# Reading the interface between a minibinder and ribosomal protein bL17

The starting design is a 93-residue minibinder with four helices, set against a largely helical face of its target, the bacterial large ribosomal subunit protein bL17. All structures and effects on binding described here come from computational prediction, with no laboratory measurement behind them.

Target sequence: MDGKKLGRSVGQRNALRRTLITQLFQHERIKTTRAKAQAIRAEAERMITKAKRGLAHPDPAYGIFVRRLLAGRLDSKAVVKKLFDELAPRYAERPGGYTRIYRLGLRKGDAAEMVILELVDRPSAQKGASGAQGGLLGRLRRGRSATQPKPEGQK

Starting binder: EEEEELEELYKYAEENFEVYPPDDKQIEKDAKKIAKMMSLKRLKKALKAVDEAIEDAEEDDDEEEREEDVKTLKIYKKVLKKQYKKRKKEEEQ

Helix 1 rests on the target's Pro60 and Ile64, and the loop after it runs past target Arg68, Ala71 and Lys77. Helices 3 and 4 cover target Tyr62, Phe65 and Leu69, while acidic side chains pair with target Arg46, Lys50 and Arg73.

Each round mutates the best design so far, called the reference, and is compared with it. Residues belong to the binder unless marked as the target's.

## The loop after helix 1

Round 1. Gain, loss or no change from V19T?

Prediction: Gain. Val19 only grazes target Arg68, whereas Thr19 lies along target Leu74, Asp75, Ser76 and Lys77. Nearby, Glu18 gains a backbone hydrogen bond to target Arg68, and Tyr20 trades target Ala71 and Ser76 for Arg18. Threonine has a hydroxyl in place of one of valine's methyls, which may suit this mostly polar stretch and let the loop resettle. V19T joins the reference.

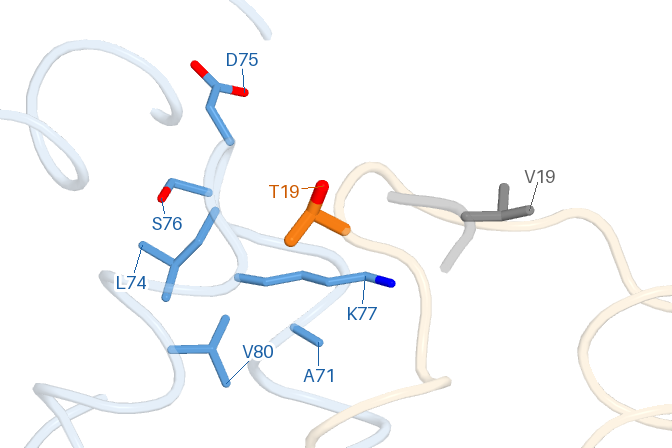
V19T by target Ala71, Leu74 to Lys77 and Val80, with the old binder overlaid on the new pose, the old side chain gray, the new one orange and target residues blue. Throughout, dashed lines are the polar contacts of just the one model drawn; a bond that most other predictions lack is treated as absent in the text.

Round 2. Does E18G strengthen, weaken or preserve binding?

Prediction: Preserves it, by this estimate. Gly18 keeps the hydrogen bond to target Arg68, a backbone interaction that needs no glutamate side chain. The reference stands.

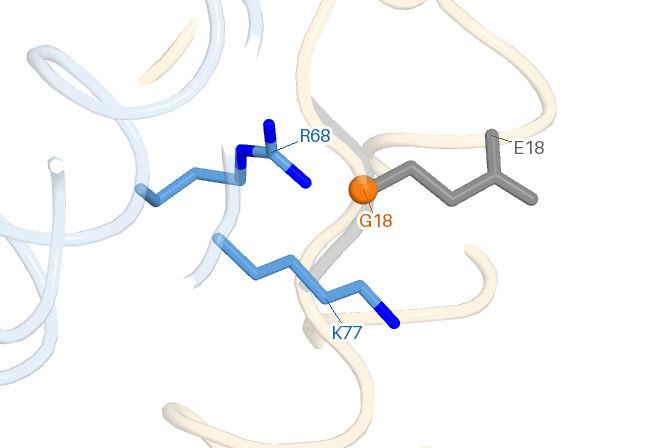
E18G with target Arg68 and Lys77.

## Helices 1 and 4, alongside the loop

Round 3. After E3D+L9Y, does binding go down?

Prediction: No, it stays level. In helix 1, Asp3 has no lasting hold on the target, while Tyr9 leans on target Ile64, which Leu9 only brushed. Phe17 meanwhile loses target Ile64 and Arg67, so the changes may cancel. Neither mutation is kept.

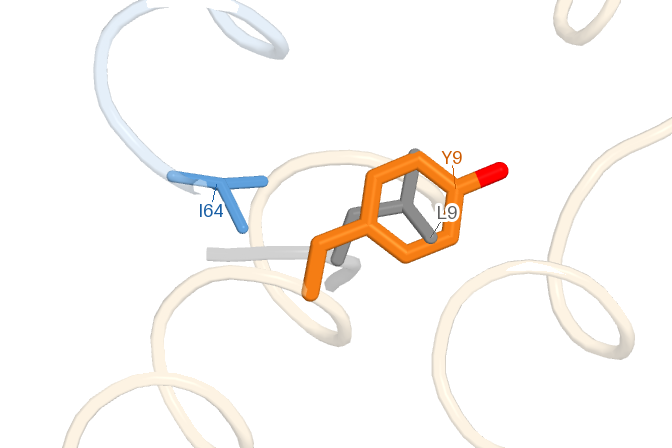
L9Y beside target Ile64.

Round 4. Does E63V+L73F reduce affinity for the target?

Prediction: No, modelled affinity seems steady. In helix 4, position 63 stays out of the interface. Leu73 touches target Phe65 and Leu69, and Phe73 retains only Phe65, so the larger hydrophobic group appears tolerated without adding anything. Both mutations are dropped.

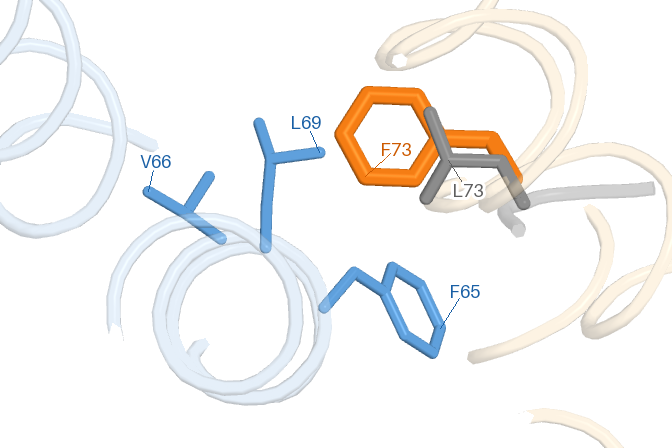
L73F with target Phe65, Val66 and Leu69.

Round 5. Gain, loss or no change from Y10E+T19V?

Prediction: Loss. Val19 withdraws from target Leu74 through Lys77, and Glu18 loses its backbone bond to target Arg68. In helix 1, Glu10 gives up Tyr10's contact with target Gly63 and puts a charge against the target's nonpolar Ile64. Undoing round 1 could explain the loss by itself, so the cost of Y10E is unknown. The reference is unchanged.

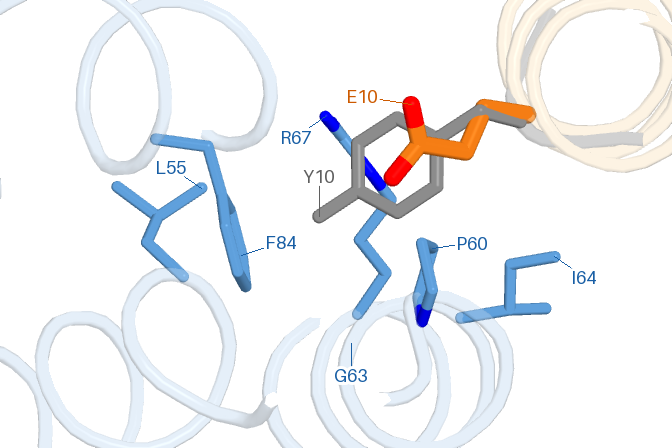
Y10E amid target Leu55, Pro60, Gly63, Ile64, Arg67 and Phe84.

Round 6. Is E63L expected to strengthen, weaken or preserve binding?

Prediction: Preserves it. Like glutamate and valine, leucine finds no stable partner on the target from this spot in helix 4. Glu63 stays.

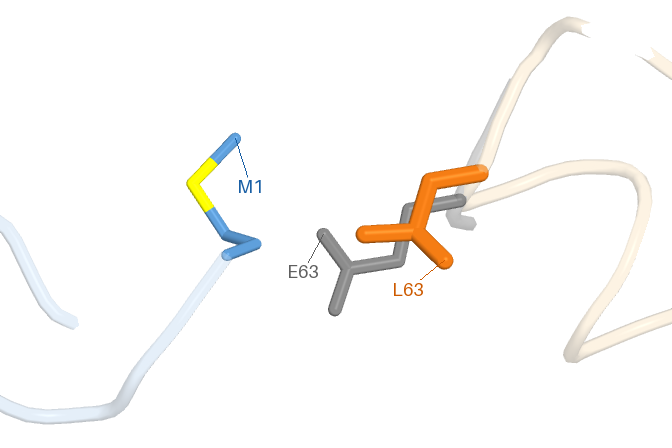
E63L with target Met1.

## The middle of the loop

Round 7. Does binding fall after Y20F?

Prediction: No, it holds level. Without the hydroxyl, the residue's packing shifts from target Arg18 to Asp75, but its backbone still hydrogen-bonds to that of target Leu74. The hydroxyl looks dispensable, and the reference stays as it is.

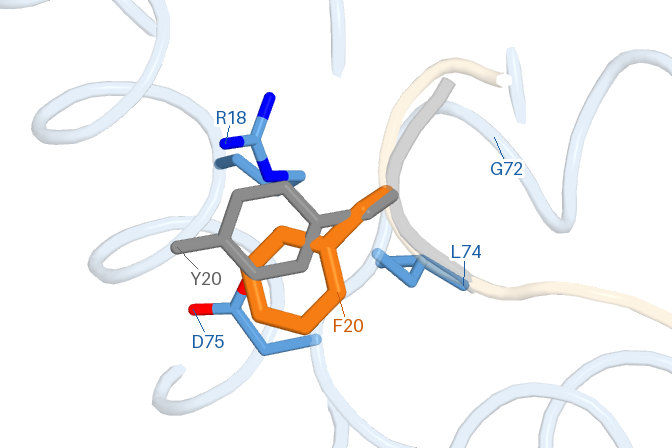
Y20F near target Arg18, Gly72, Leu74 and Asp75.

Round 8. Does Y20V lower affinity?

Prediction: No, computed affinity seems steady. Val20 keeps the contacts with target Arg18 and Leu74 and adds a backbone bond to target Ala71, while Thr19 gains a hydrogen bond to the backbone of target Asp75. The ring seems unnecessary, yet the extra bonds bring no clear benefit. Y20V is set aside.

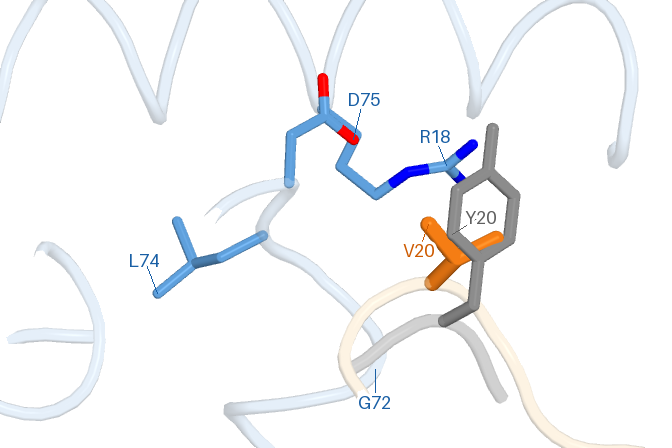
Y20V near target Arg18, Gly72, Leu74 and Asp75.

## The end of helix 1 and the face of helix 3

Round 9. Gain, loss or no change from E15D?

Prediction: No change. Position 15 in helix 1 meets target Lys77 through a backbone hydrogen bond, and the shorter aspartate preserves both that bond and the negative charge. The reference keeps Glu15.

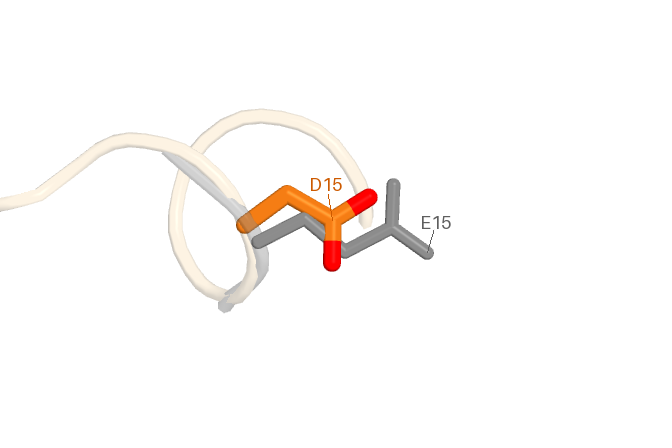
E15D, with no target residue near enough to draw.

Round 10. What is the best estimate for A46W: stronger, weaker or similar binding?

Prediction: Weaker, by this estimate. Ala46 in helix 3 sits just within reach of target Asp59, Ala61 and Phe65. Trp46 presses on target Ala61, Ile64 and Phe65, but Arg42 loses its salt bridge to target Asp59 and Ala49 loses target Tyr62. The bulky ring probably wedges apart surfaces that already fit closely. Ala46 stays.

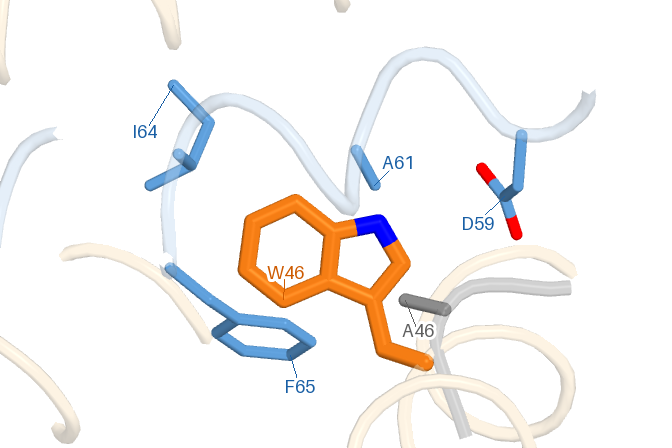
A46W with target Asp59, Ala61, Ile64 and Phe65.

Round 11. With E14W, does binding go down?

Prediction: No, it stays level. Glu14 in helix 1 forms a salt bridge with target Lys81 but sits near the like-charged target Asp85. Trp14 instead lies against target Leu55, Arg67 and Phe84, while the loop sheds contacts with target Ile64, Arg68 and Leu74. New hydrophobic packing may simply offset those losses. E14W is not kept.

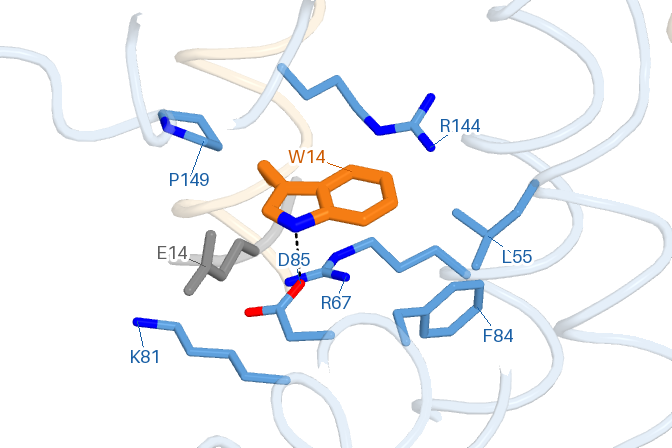
E14W among target residues including Leu55, Arg67, Lys81, Phe84 and Asp85.

## The loop and the hydrophobic face of helix 4

Round 12. Does T19V+L73F reduce affinity?

Prediction: Yes, modelled affinity seems to drop sharply. Val19 leaves target Leu74 through Lys77, and Phe17 comes away from target Ile64 and Arg67. Phe73 still touches target Phe65 and Leu69, as leucine did. Rounds 1 and 4 make the loop the likelier cause, but the contacts do not explain why the loss is so large. Both mutations are discarded.

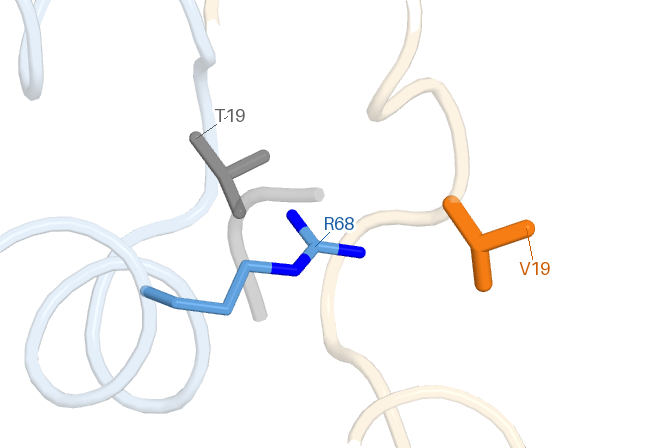
T19V with target Arg68, the old binder overlaid on the new pose.

Round 13. Gain, loss or no change from Y20G+Y76F?

Prediction: Gain. Gly20 gives up target Arg18 and pairs its backbone with target Ala71 as well as Leu74. Thr19 gains a hydrogen bond to the backbone of target Asp75, and Ile34 in helix 2 reaches target Ile64. In helix 4, Phe76 keeps tyrosine's contacts with target Phe65 and Arg68.

Glycine's flexibility may ease the loop into place, and phenylalanine may be easier to bury than tyrosine. Neither mutation is tested alone, and Val20 made the same hydrogen bonds without a gain, so the credit cannot be divided. Both join the reference.

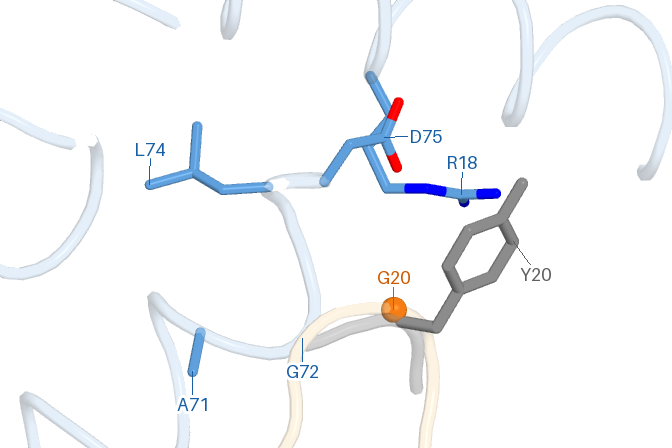
Y20G with target Arg18, Ala71, Gly72, Leu74 and Asp75.

## Charged positions on helices 3 and 4

Round 14. Would E58K strengthen, weaken or preserve binding?

Prediction: Preserves it, by this estimate. Neither side chain engages the target from this end of helix 3, which is probably why reversing the charge matters little. Glu58 remains.

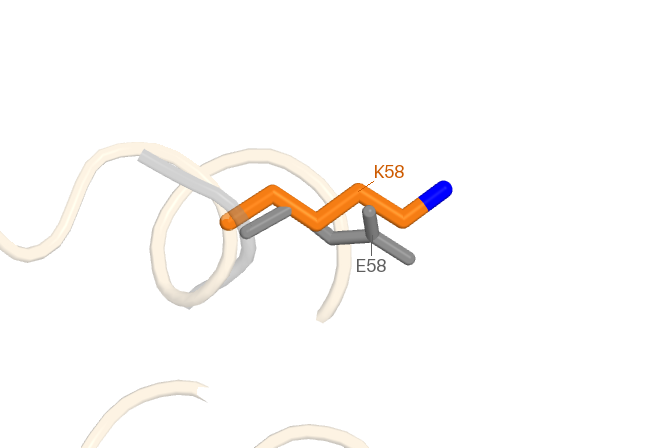
E58K, with no target residue close enough to show.

Round 15. After R42K+E64D, does binding weaken?

Prediction: No, it stays level. The shorter Lys42 loses arginine's salt bridge to target Asp59, and the shorter Asp64 loses glutamate's hydrogen bond to target Asn14. Ala49 also slips off target Tyr62. These links appear expendable, suggesting that the harm from Trp46 involved more than the contacts it broke. The reference stands.

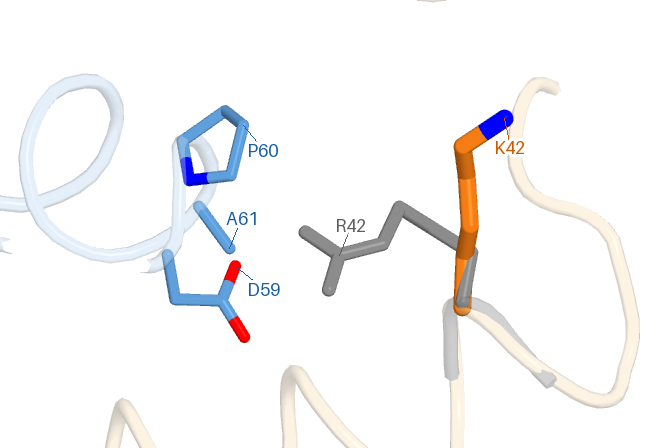
R42K near target Asp59, Pro60 and Ala61.

## Either side of loop position 20

Round 16. Does P21A reduce affinity?

Prediction: No, predicted affinity seems steady. Pro21 rests on target Arg18, whereas Ala21 makes a backbone hydrogen bond with target Gly72. Alanine has the backbone NH that proline lacks, and the new bond may make up for lost packing and rigidity. Pro21 is retained.

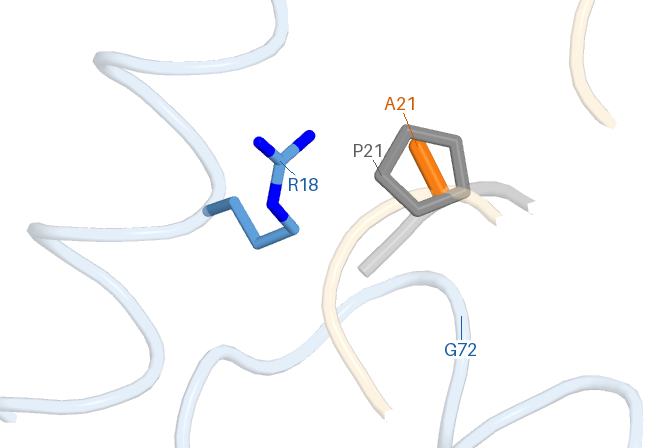
P21A with target Arg18 and Gly72.

Round 17. Gain, loss or no change from T19V on the present reference?

Prediction: No change. Val19 loses target Leu74 and the hydrogen bond to target Asp75, but this time it stays against target Asp75, Ser76 and Lys77. With Gly20 and Phe76 present, the loop seems less dependent on threonine, perhaps because the neighboring backbone pairing holds it in place. The reference keeps Thr19.

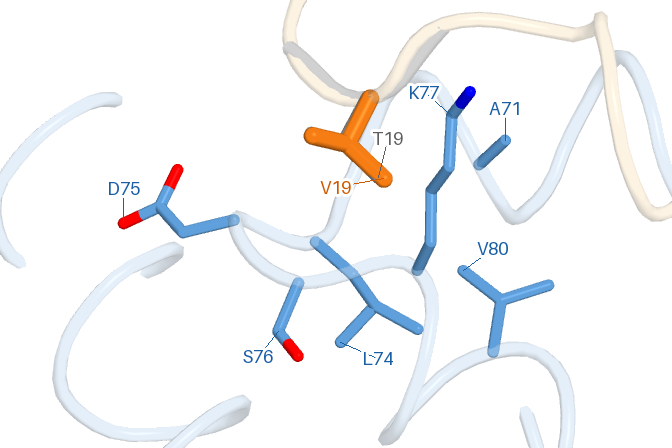
T19V by target Ala71, Leu74 to Lys77 and Val80.

## The starts of helices 1 and 4

Round 18. Is E3L+E65Q likely to strengthen, weaken or preserve binding?

Prediction: Preserves it, by this estimate. Position 3 remains off the interface. Glu65 pairs with target Arg46 but lies close to the target's acidic Glu43. Neutral Gln65 forfeits the salt bridge, hydrogen-bonds to that glutamate and still touches target Arg73. Removing an attraction and a repulsion together plausibly evens out. Neither mutation is kept.

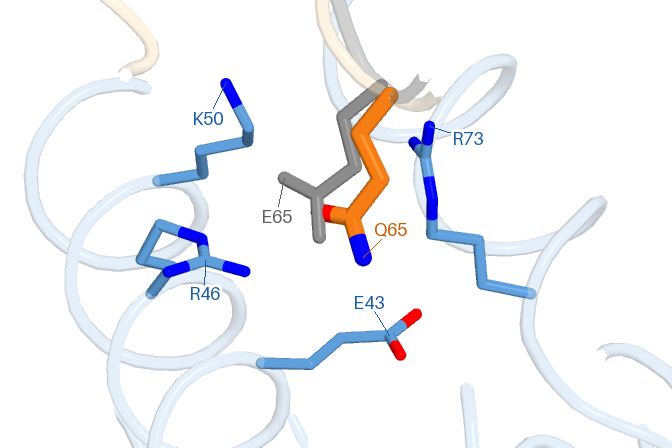
E65Q with target Glu43, Arg46, Lys50 and Arg73.

## The whole interface

The best design overall carries V19T+Y20G+Y76F. It is predicted to bind far better than the starting design, and its interface is modelled with confidence.

Final binder: EEEEELEELYKYAEENFETGPPDDKQIEKDAKKIAKMMSLKRLKKALKAVDEAIEDAEEDDDEEEREEDVKTLKIFKKVLKKQYKKRKKEEEQ

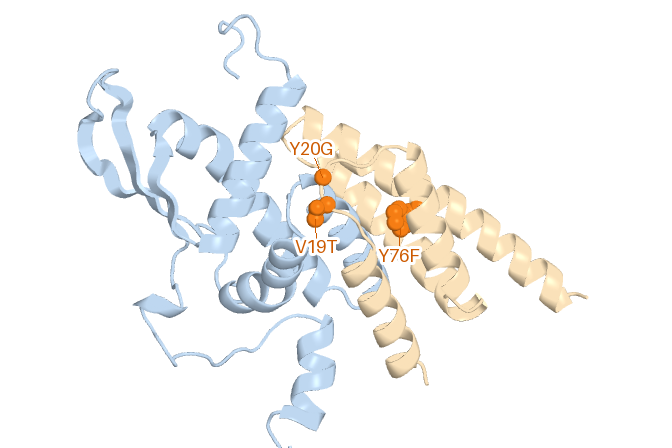
The final complex, with the target pale blue, the binder pale orange and the side chains changed by V19T+Y20G+Y76F as orange spheres.

The predictions favor a binder that covers the target's hydrophobic patch and runs a loop closely along target Ala71 to Lys77. Leu9, Tyr10, Phe17 and Ile34 gather around target Ile64, while Val50, Leu73, Phe76 and Leu80 surround target Phe65. Acidic partners border this patch, with Asp30 meeting target Arg68 and Asp69 meeting target Lys50 and Arg73. Most of these positions were never varied, so their roles are read from the modelled structure.

In the loop, the preferred combination is a small polar threonine at 19 and glycine at 20, accompanied by phenylalanine at 76 in helix 4. Positions 15, 18 and 20 make backbone hydrogen bonds and accept smaller side chains. The substitutions tried at 3, 58 and 63, away from the contact surface, offer no predicted benefit, nor do those at the charged positions 14, 42, 64 and 65.

The predictions argue against tryptophan's bulk at 46, where a small alanine fits, and against valine at 19 while positions 20 and 76 are still tyrosine.